Side-chain edits to a minibinder against a RelE/ParE family toxin

The target was a bacterial toxin of the RelE/ParE family, part of a type II toxin-antitoxin system. Its site comprised a strand near the N-terminus and a helical surface on which charged residues lay alongside hydrophobic ones.

Target sequence: MSLPVRTTRESDEQIRQIDDWWRTNRPTAPDLFLHELTTAFEIIGDAPYIGRAYRRSPIPATRRFLLAACRYHVYYVPQTSDVIVLAVWHARRGAGPPLRVS

Starting minibinder, 87 residues: MARRFAGERELFRFRRGRFEIRVYFRRMRRGGREVILAFFRVYRLDRGDPDLSTTALILRAFPDDPDARRRIERYAERIADIMVASQ

A model of the two together, with the target as the first chain:
């Protein structure tokens, strides 16, 4: 059974901002980002450990999945009954996403 | 205040326990087929702070066929079940 893939407030805001950017700045492919993201969430929900381990995270069990065409990574943590998306961050943005343990 | 993606429209909403599930949709093409991209937003109703009332966004695509609404409703009910059980 596929696990639901859910965001945090921070990753939700990141996703919204990226979608706004794509719709505004790539009018010939305005849905590319959300298309890839939705496909990635389906894949991750079906196989939560498919992403690469991301060992630079202070949060244990963080994994990373590439959105190949739009060049973002989805950073997430598998849980018992769901998957938590911590960040969505451009693959070429220097230091990576600000992941924090509270 | 609910933050929505551009172009999404509300499909339905309902309450379960301390949560409200609001479901929005956008149509898009995927591999030459039309799909409905559903946005499931989960709100926690027992907090006074609007920033603390939003707990999750879940995204899922469904085939755009006559059964789509029913599949989306069933998935929203499953999300609600998971949220209540995790309290």
């Amino acid at each position: 059974m596929s696990l639901p893939v859910r965001t945090t407030r921070e990753s939700d805001e990141q996703i919204r901002q990226i979608d706004d950017w794509w719709r505004t700045n790539r009018p010939t492919a305005p849905d590319l980002f959300l298309h890839e993201l939705t496909t990635a969430f389906e894949i991750i929900g079906d196989a939560p450990y498919i992403g690469r381990a991301y060992r630079r995270s202070p949060i244990p069990a963080t994994r990373r999945f590439l959105l190949a065409a739009c060049r973002y990574h989805v950073y997430y943590v598998p849980q018992t009954s769901d998957v938590i998306v911590l960040a969505v961050w451009h693959a070429r943005r220097g230091a990576g996403p600000p992941l924090r343990v509270s | 205040m609910a933050r929505r993606f551009a172009g999404e429209r509300e499909l339905f909403r309902f309450r379960r326990g301390r949560f409200e599930i609001r479901v929005y949709f956008r149509r898009m093409r995927r591999g030459g087929r039309e799909v409905i991209l559903a946005f499931f937003r989960v709100y926690r109703l027992d907090r006074g702070d609007p920033d603390l009332s939003t707990t999750a966004l879940i995204l899922r695509a469904f085939p755009d066929d006559p059964d789509a609404r029913r599949r989306i409703e069933r998935y929203a009910e499953r999300i609600a079940d998971i949220m209540v059980a995790s309290q």

All structures and outcomes were computed rather than measured, so every effect on binding should be read as a prediction.

At the start, the binder's fourth strand ran beside target Arg6 and Thr7, its second and third strands and an early loop faced the helical surface, and its helix lay by target Pro4. Each round edited the best design so far, called the reference, and was judged against it.

Round 1 combined R26D/L52Y/L57F. Binder Arg26 had formed salt bridges with target Asp19 and Asp31, Leu52 had grazed Arg9, and Leu57 had lain against Thr7, their backbones hydrogen-bonded. A large loss was predicted, and the edits were dropped. The variant could not be placed reliably on the target. Repulsion between aspartates and crowding by phenylalanine were both plausible, but could not be separated.

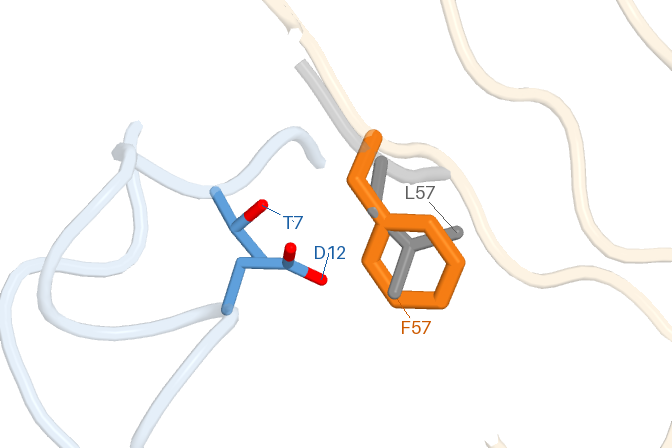
L57F beside target Thr7 and Asp12, with the old side chain gray, the new one orange and target residues blue. Each close-up shows one of several predicted models, with close polar atoms joined by dashes; the text follows the consensus of the predictions, so the two can differ.

Round 2 tried F5L/L57Q/R60F. Binder Phe5 had rested on target Ile15, Arg16, Asp19 and Leu34, and Leu57 on Thr7, while Arg60 had brushed Ser2, Thr38 and Glu42. The set was computed to be strongly unfavorable and was discarded. No dependable complex emerged, perhaps because removing the ring at position 5 or making position 57 polar disrupted nonpolar packing.

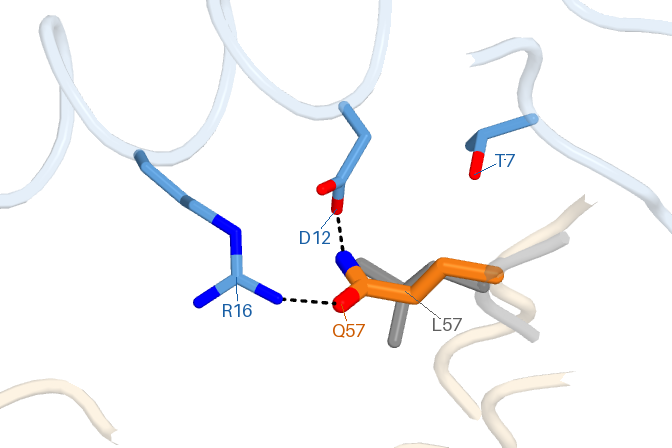
L57Q with target Thr7, Asp12 and Arg16.

In round 3, R4M replaced a loop arginine at the fringe of target Arg16. It was predicted to be harmless but no help, and the reference stood. Methionine made equally little contact, suggesting a peripheral position. Elsewhere, binder Arg41 approached target Arg16, and binder Asp51 lost its backbone hydrogen bond to Arg9.

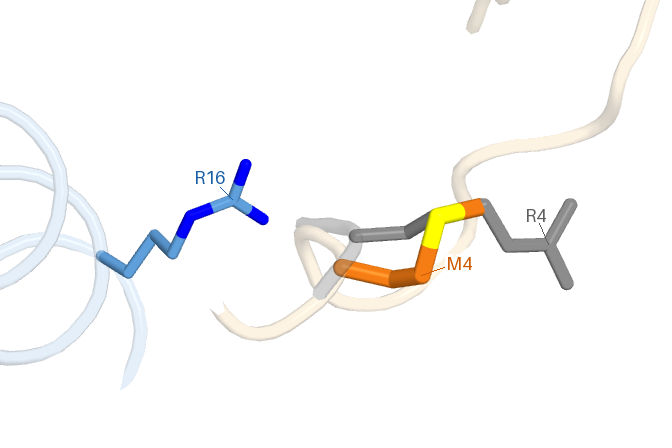
R4M and target Arg16.

Round 4 shortened two isoleucines with I58V/I79V. Ile58, on the fourth strand, had contacted target Arg6, whereas Ile79, in the helix, had no persistent target partner. The modelled interface held level, and neither edit was kept. Val58 still reached Arg6 and Val79 stayed off the target, so the missing carbons apparently mattered little.

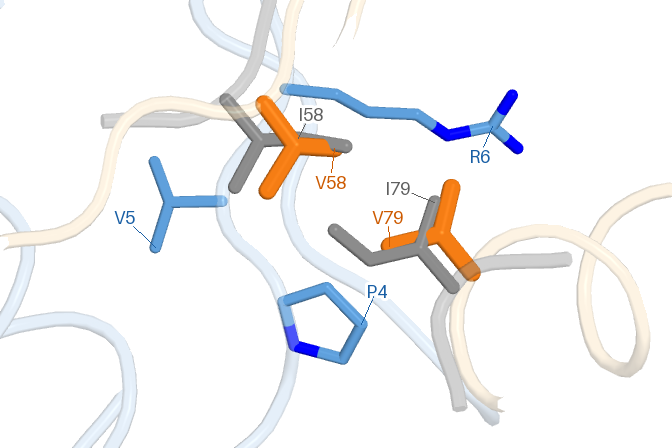
I58V/I79V with target Pro4, Val5 and Arg6.

Round 5 introduced M28T/R78F. Met28, on the second strand, had leaned on target Asp31 and His35, and Arg78, in the helix, had hydrogen-bonded to the backbone of target Ser2. The pair was predicted to improve binding and entered the reference. Thr28 hydrogen-bonded to Asp31 while staying against His35, and Phe78 met target Pro4. Binder Leu37 also reached His35, although the bond from Asp51 to target Arg9 was lost. A hydroxyl suits a carboxylate and an aromatic ring suits proline, so either edit could have contributed.

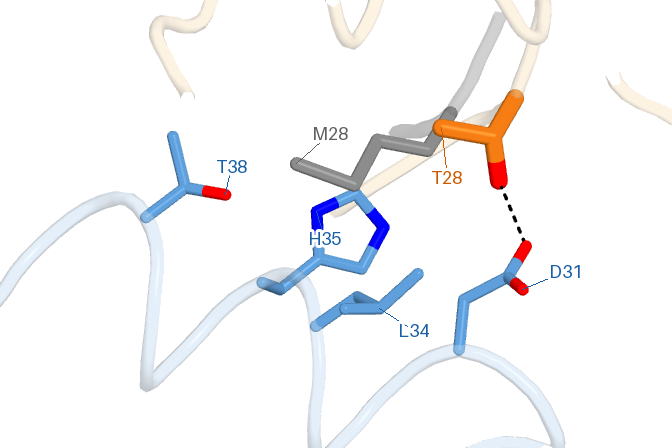
M28T among target Asp31, Leu34, His35 and Thr38.

Round 6 exchanged three binder arginines through R3K/R29Q/R30E. Arg3 had skimmed target Arg16, while Arg29 had touched target His35 lightly and Arg30 more fully. The result was a predicted loss, so the arginines stayed. Lys3 settled against Arg16, Gln29 made a backbone hydrogen bond to His35, and Glu30 kept the His35 contact. These contacts did not explain the loss, though nearby target glutamates may have disfavored Glu30.

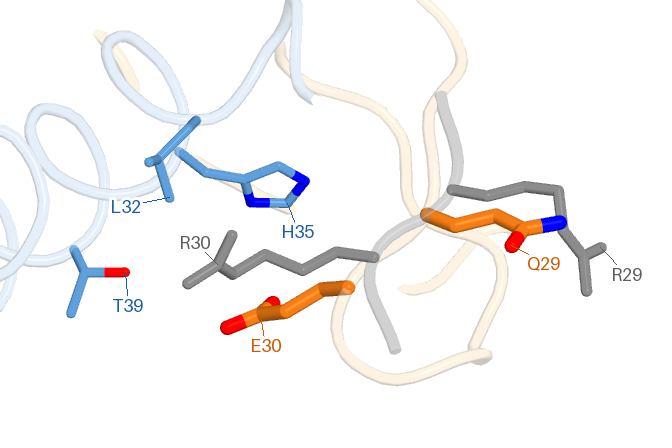
R29Q/R30E with target Leu32, His35 and Thr39.

In round 7, R60H altered a fourth-strand residue in marginal contact with target Ser2, Thr38 and Glu42. It was computed to be neutral and was not adopted. His60 lay against Glu42 and hydrogen-bonded to it, a reminder that an added contact need not bring a predicted gain.

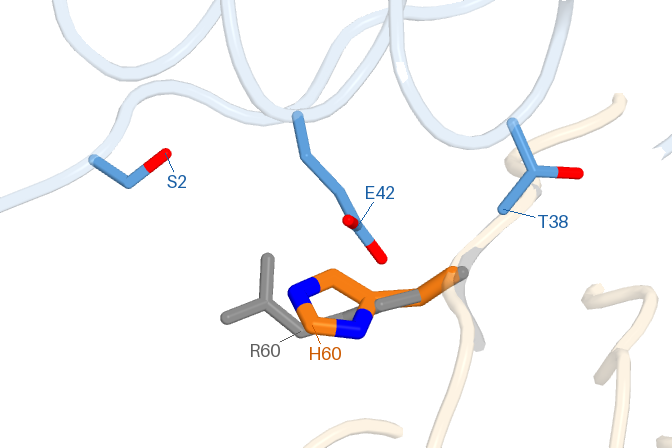
R60H with target Ser2, Thr38 and Glu42.

Round 8 made R41H on the third strand, where arginine had formed a salt bridge with target Asp12. The modelled interface deteriorated, and Arg41 was retained. Histidine merely grazed target Arg16. Being shorter and mostly uncharged, it probably could not replace the ion pair.

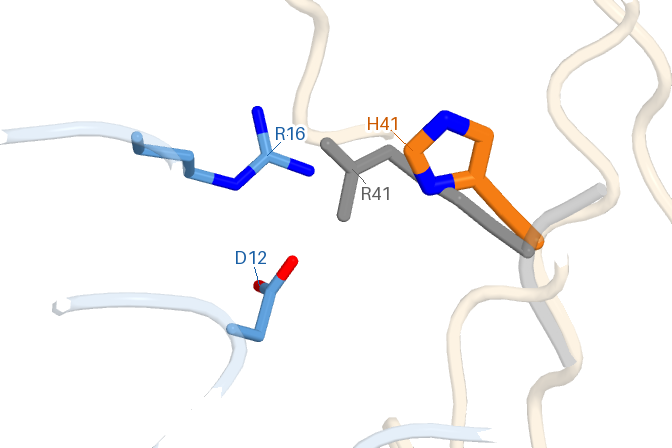
R41H with target Asp12 and Arg16.

Round 9 tested L59V, at a fourth-strand leucine seated on target Leu37 and Phe41. The edit was predicted to impair binding and was rejected. Valine contacted target Thr38 instead, while binder Leu37 left His35 and binder Ala61 lost a backbone hydrogen bond to Glu42. Valine was probably too short to reach the hydrophobic patch around Phe41.

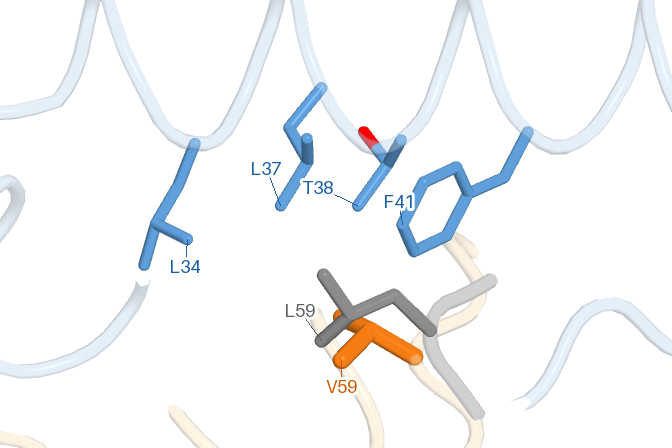
L59V with target Leu34, Leu37, Thr38 and Phe41.

Round 10 applied L57E to the residue that had paired with target Thr7 through its backbone and also packed against it. This was predicted to be very harmful, and leucine stayed. No reliable binding arrangement was found. Since glutamate offers the same backbone groups, the likely difficulty was a charge at the junction of the strands, near target Asp12.

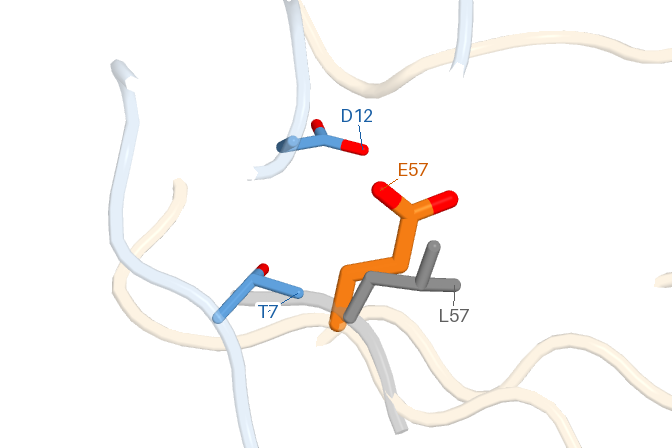
L57E laid onto the earlier design's pose, with target Thr7 and Asp12.

Round 11 brought together R26I/F39Y/I58L. Binder Arg26 had bridged target Asp19 and Asp31, Phe39 had rested on Leu34, and Ile58 on Arg6. Computed to be unfavorable, the combination was set aside. Leu58 spread across target Pro4, Val5 and Arg6, but Ile26 and Tyr39 scarcely reached Leu34, and binder Arg41 left Asp12 for the vicinity of the like-charged Arg16. The lost salt bridges may have outweighed the wider packing.

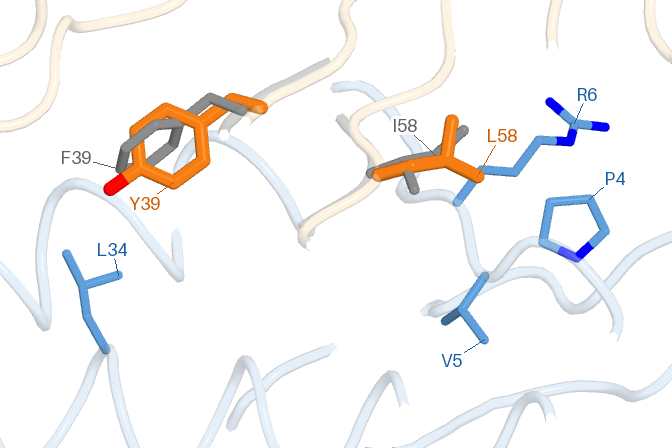
F39Y/I58L with target Pro4, Val5, Arg6 and Leu34.

In round 12, M83E changed a helix methionine that had made no lasting contact with the target. A predicted gain followed, and this variant became the reference. Glu83 formed a salt bridge with target Arg6. That pairing apparently more than repaid the loss of binder Leu37's contact with His35 and of Ala61's backbone bond to target Glu42.

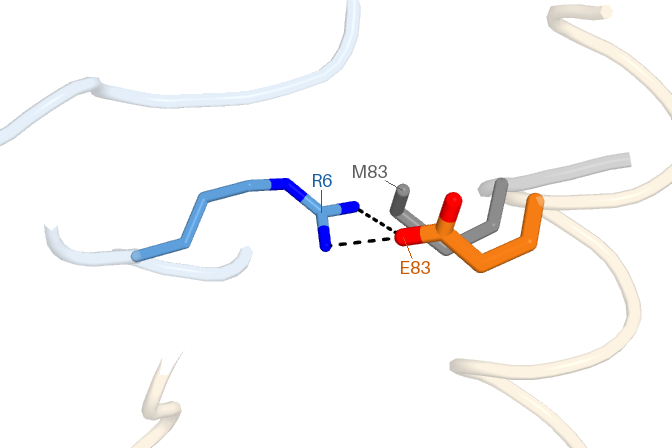
M83E and target Arg6.

Round 13 comprised V42I/S53E/A56S. Binder Val42 had lacked a steady target partner, Ser53 had brushed target Arg9, and Ala56 had lightly touched Arg6 and Thr7. The modelled interface improved, and all three edits were carried forward. Ile42 just reached Arg6, Glu53 had no regular contact, and Ser56 behaved much like alanine, while binder Leu59 lost target Leu37. The contacts offered no clear explanation.

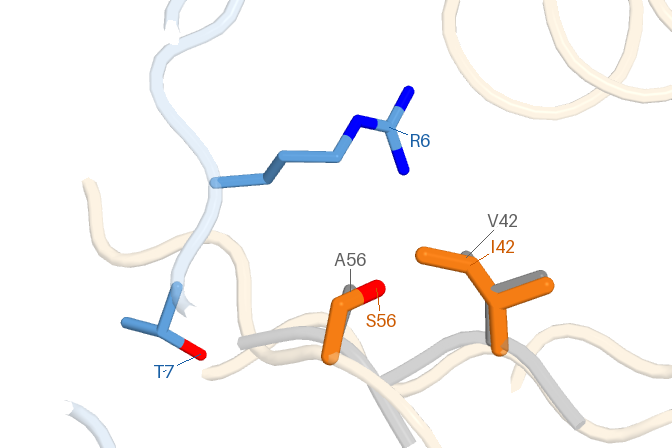
V42I/A56S with target Arg6 and Thr7.

Round 14 examined R30M on the second strand. The arginine had lain along target His35, hydrogen-bonding to its backbone and to Thr39. The edit was predicted to be harmful and was not kept. Methionine preserved the packing but neither bond, and binder Leu37 and Leu59 gained target Thr38 and Leu37, respectively. Arginine's polar tip thus seemed worth more than the added packing.

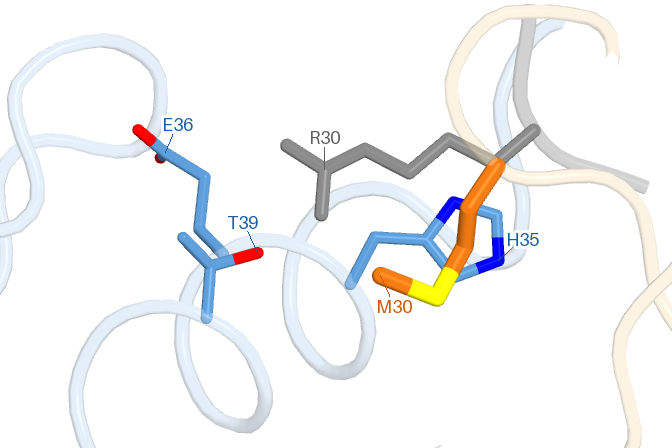
R30M with target His35, Glu36 and Thr39.

Round 15 joined A6P/L59M/Y75F. Binder Ala6 had sat against target Arg23, Leu59 against Thr38 and Phe41, and Tyr75 at the edge of Pro4. The modelled interface deteriorated sharply, leaving the reference unchanged. Met59 kept its partners and added target Leu37, but Pro6 only skimmed Asp19, Asp20 and Arg23, Phe75 had no steady contact, and binder Phe5 lost Leu34. Proline may have distorted the loop, although its effect was not isolated.

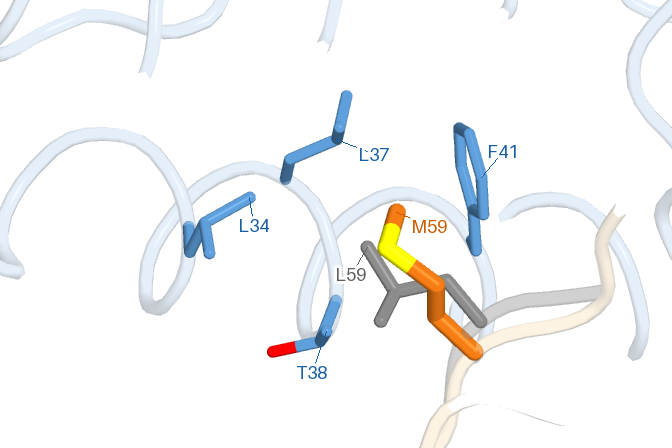
L59M with target Leu34, Leu37, Thr38 and Phe41.

In round 16, T28I replaced the threonine that had hydrogen-bonded to target Asp31 and His35. It was computed to be unfavorable, and Thr28 remained. Isoleucine contacted Asp31, Leu34 and His35 without those bonds. Binder Arg29 and Arg30 also lost hydrogen bonds to His35, gaining contacts with target Asp31 and Leu32, respectively. The hydroxyl appeared to organize a polar network that greater bulk could not replace.

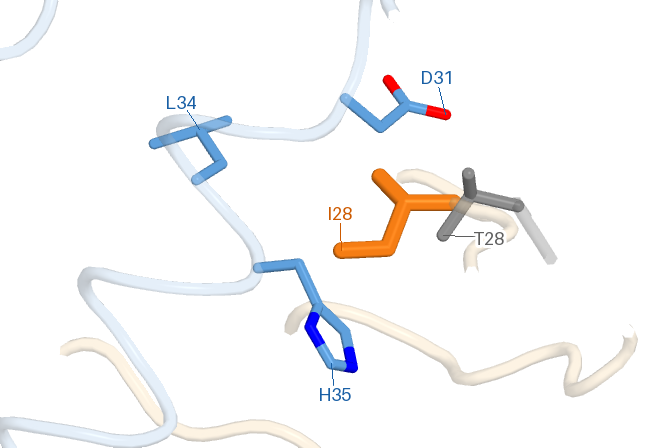
T28I with target Asp31, Leu34 and His35.

Round 17 made R26Q/S56I/R60E. Binder Arg26 had paired with target Asp19 and Asp31 and lain against Arg23, Ser56 had grazed Arg6 and Thr7, and Arg60 had brushed Ser2 and Thr38. The set was predicted to impair binding severely and was dropped. Its placement on the target was uncertain. Glutamine cannot form salt bridges, which offered one explanation, but the other edits could have shared the blame.

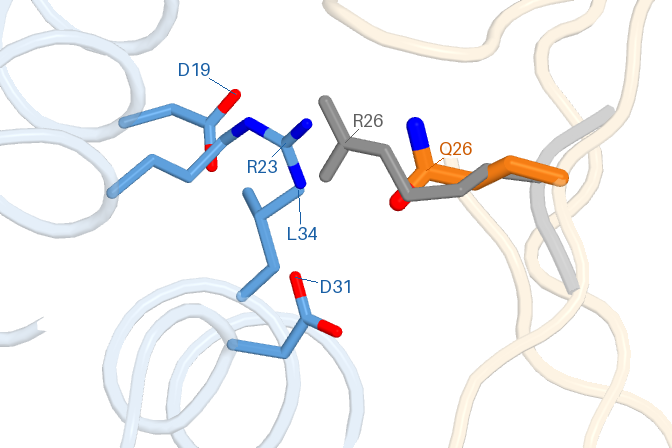
R26Q laid onto the earlier design's pose, with target Asp19, Arg23, Asp31 and Leu34.

Round 18 tried R3V/T28V/E83I. Binder Arg3 had rested on target Arg16 despite their like charges, Thr28 had bonded to Asp31 and His35, and Glu83 had paired with Arg6. The predicted loss was large, and the reference stood. Val3 contacted Asp12 and Arg16, Val28 merely lay against Asp31, and Ile83 had no stable partner. Removing polar interactions at both 28 and 83 was a likely cause, consistent with the single edits there.

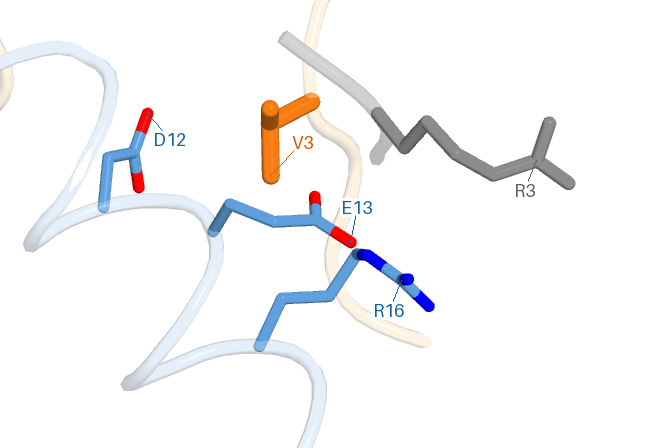
R3V with target Asp12, Glu13 and Arg16.

Round 19 paired A61L/I79V. Ala61, on the fourth strand, had just touched target Thr38 and Glu42, while Ile79 had no consistent target contact. The pair was computed to be highly unfavorable and was rejected. No trustworthy complex was obtained. Because I79V had been tolerated in round 4, crowding by Leu61 was the likelier cause, though the reference had since changed.

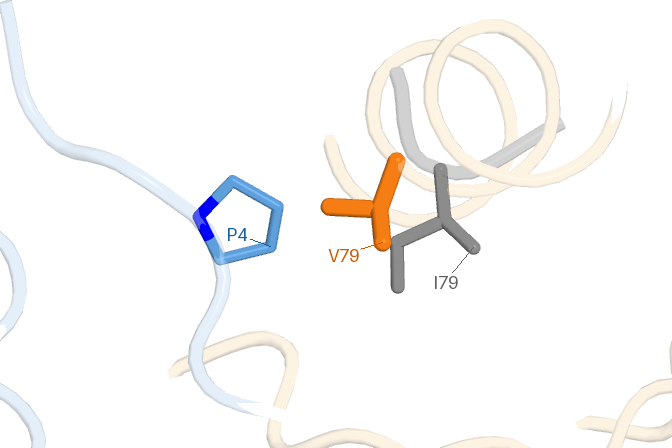
I79V laid onto the earlier design's pose, with target Pro4.

The best design was the reference established in round 13. It carried M28T/V42I/S53E/A56S/R78F/M83E and showed a large predicted gain over the start, with a confidently modelled interface.

Final sequence: MARRFAGERELFRFRRGRFEIRVYFRRTRRGGREVILAFFRIYRLDRGDPDLETTSLILRAFPDDPDARRRIERYAEFIADIEVASQ

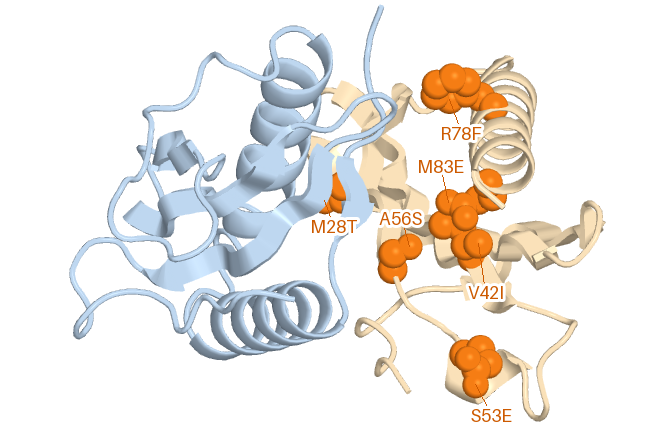
The whole final complex, with the target pale blue, the binder pale orange and side chains that differ from the start as orange spheres.

Against this target, the predictions favored paired strands supported by nonpolar packing. Binder Leu57 held target Thr7, Leu59 reached Thr38 and Phe41, and position 58 accepted isoleucine or valine against Arg6. Binder Phe5, Leu37 and Phe39 covered target Leu34, and Phe78 and Ile82 met Pro4, although none of these five was edited alone. Around this packing, single edits supported specific polar side chains on the binder: arginine at 41 for target Asp12, glutamate at 83 for Arg6, threonine at 28 for Asp31 and His35, and arginine at 30 for His35 and Thr39. Arginine at 26, facing target Asp19 and Asp31, also appeared preferred, on the evidence of combined edits.

The predictions argued against an acidic residue at binder position 57, a shorter side chain at 59 or 41, and nonpolar replacements at 28, 30 or 83. With less certainty, they also disfavored removing the positive charge at 26, placing proline at 6 and adding bulk at 61.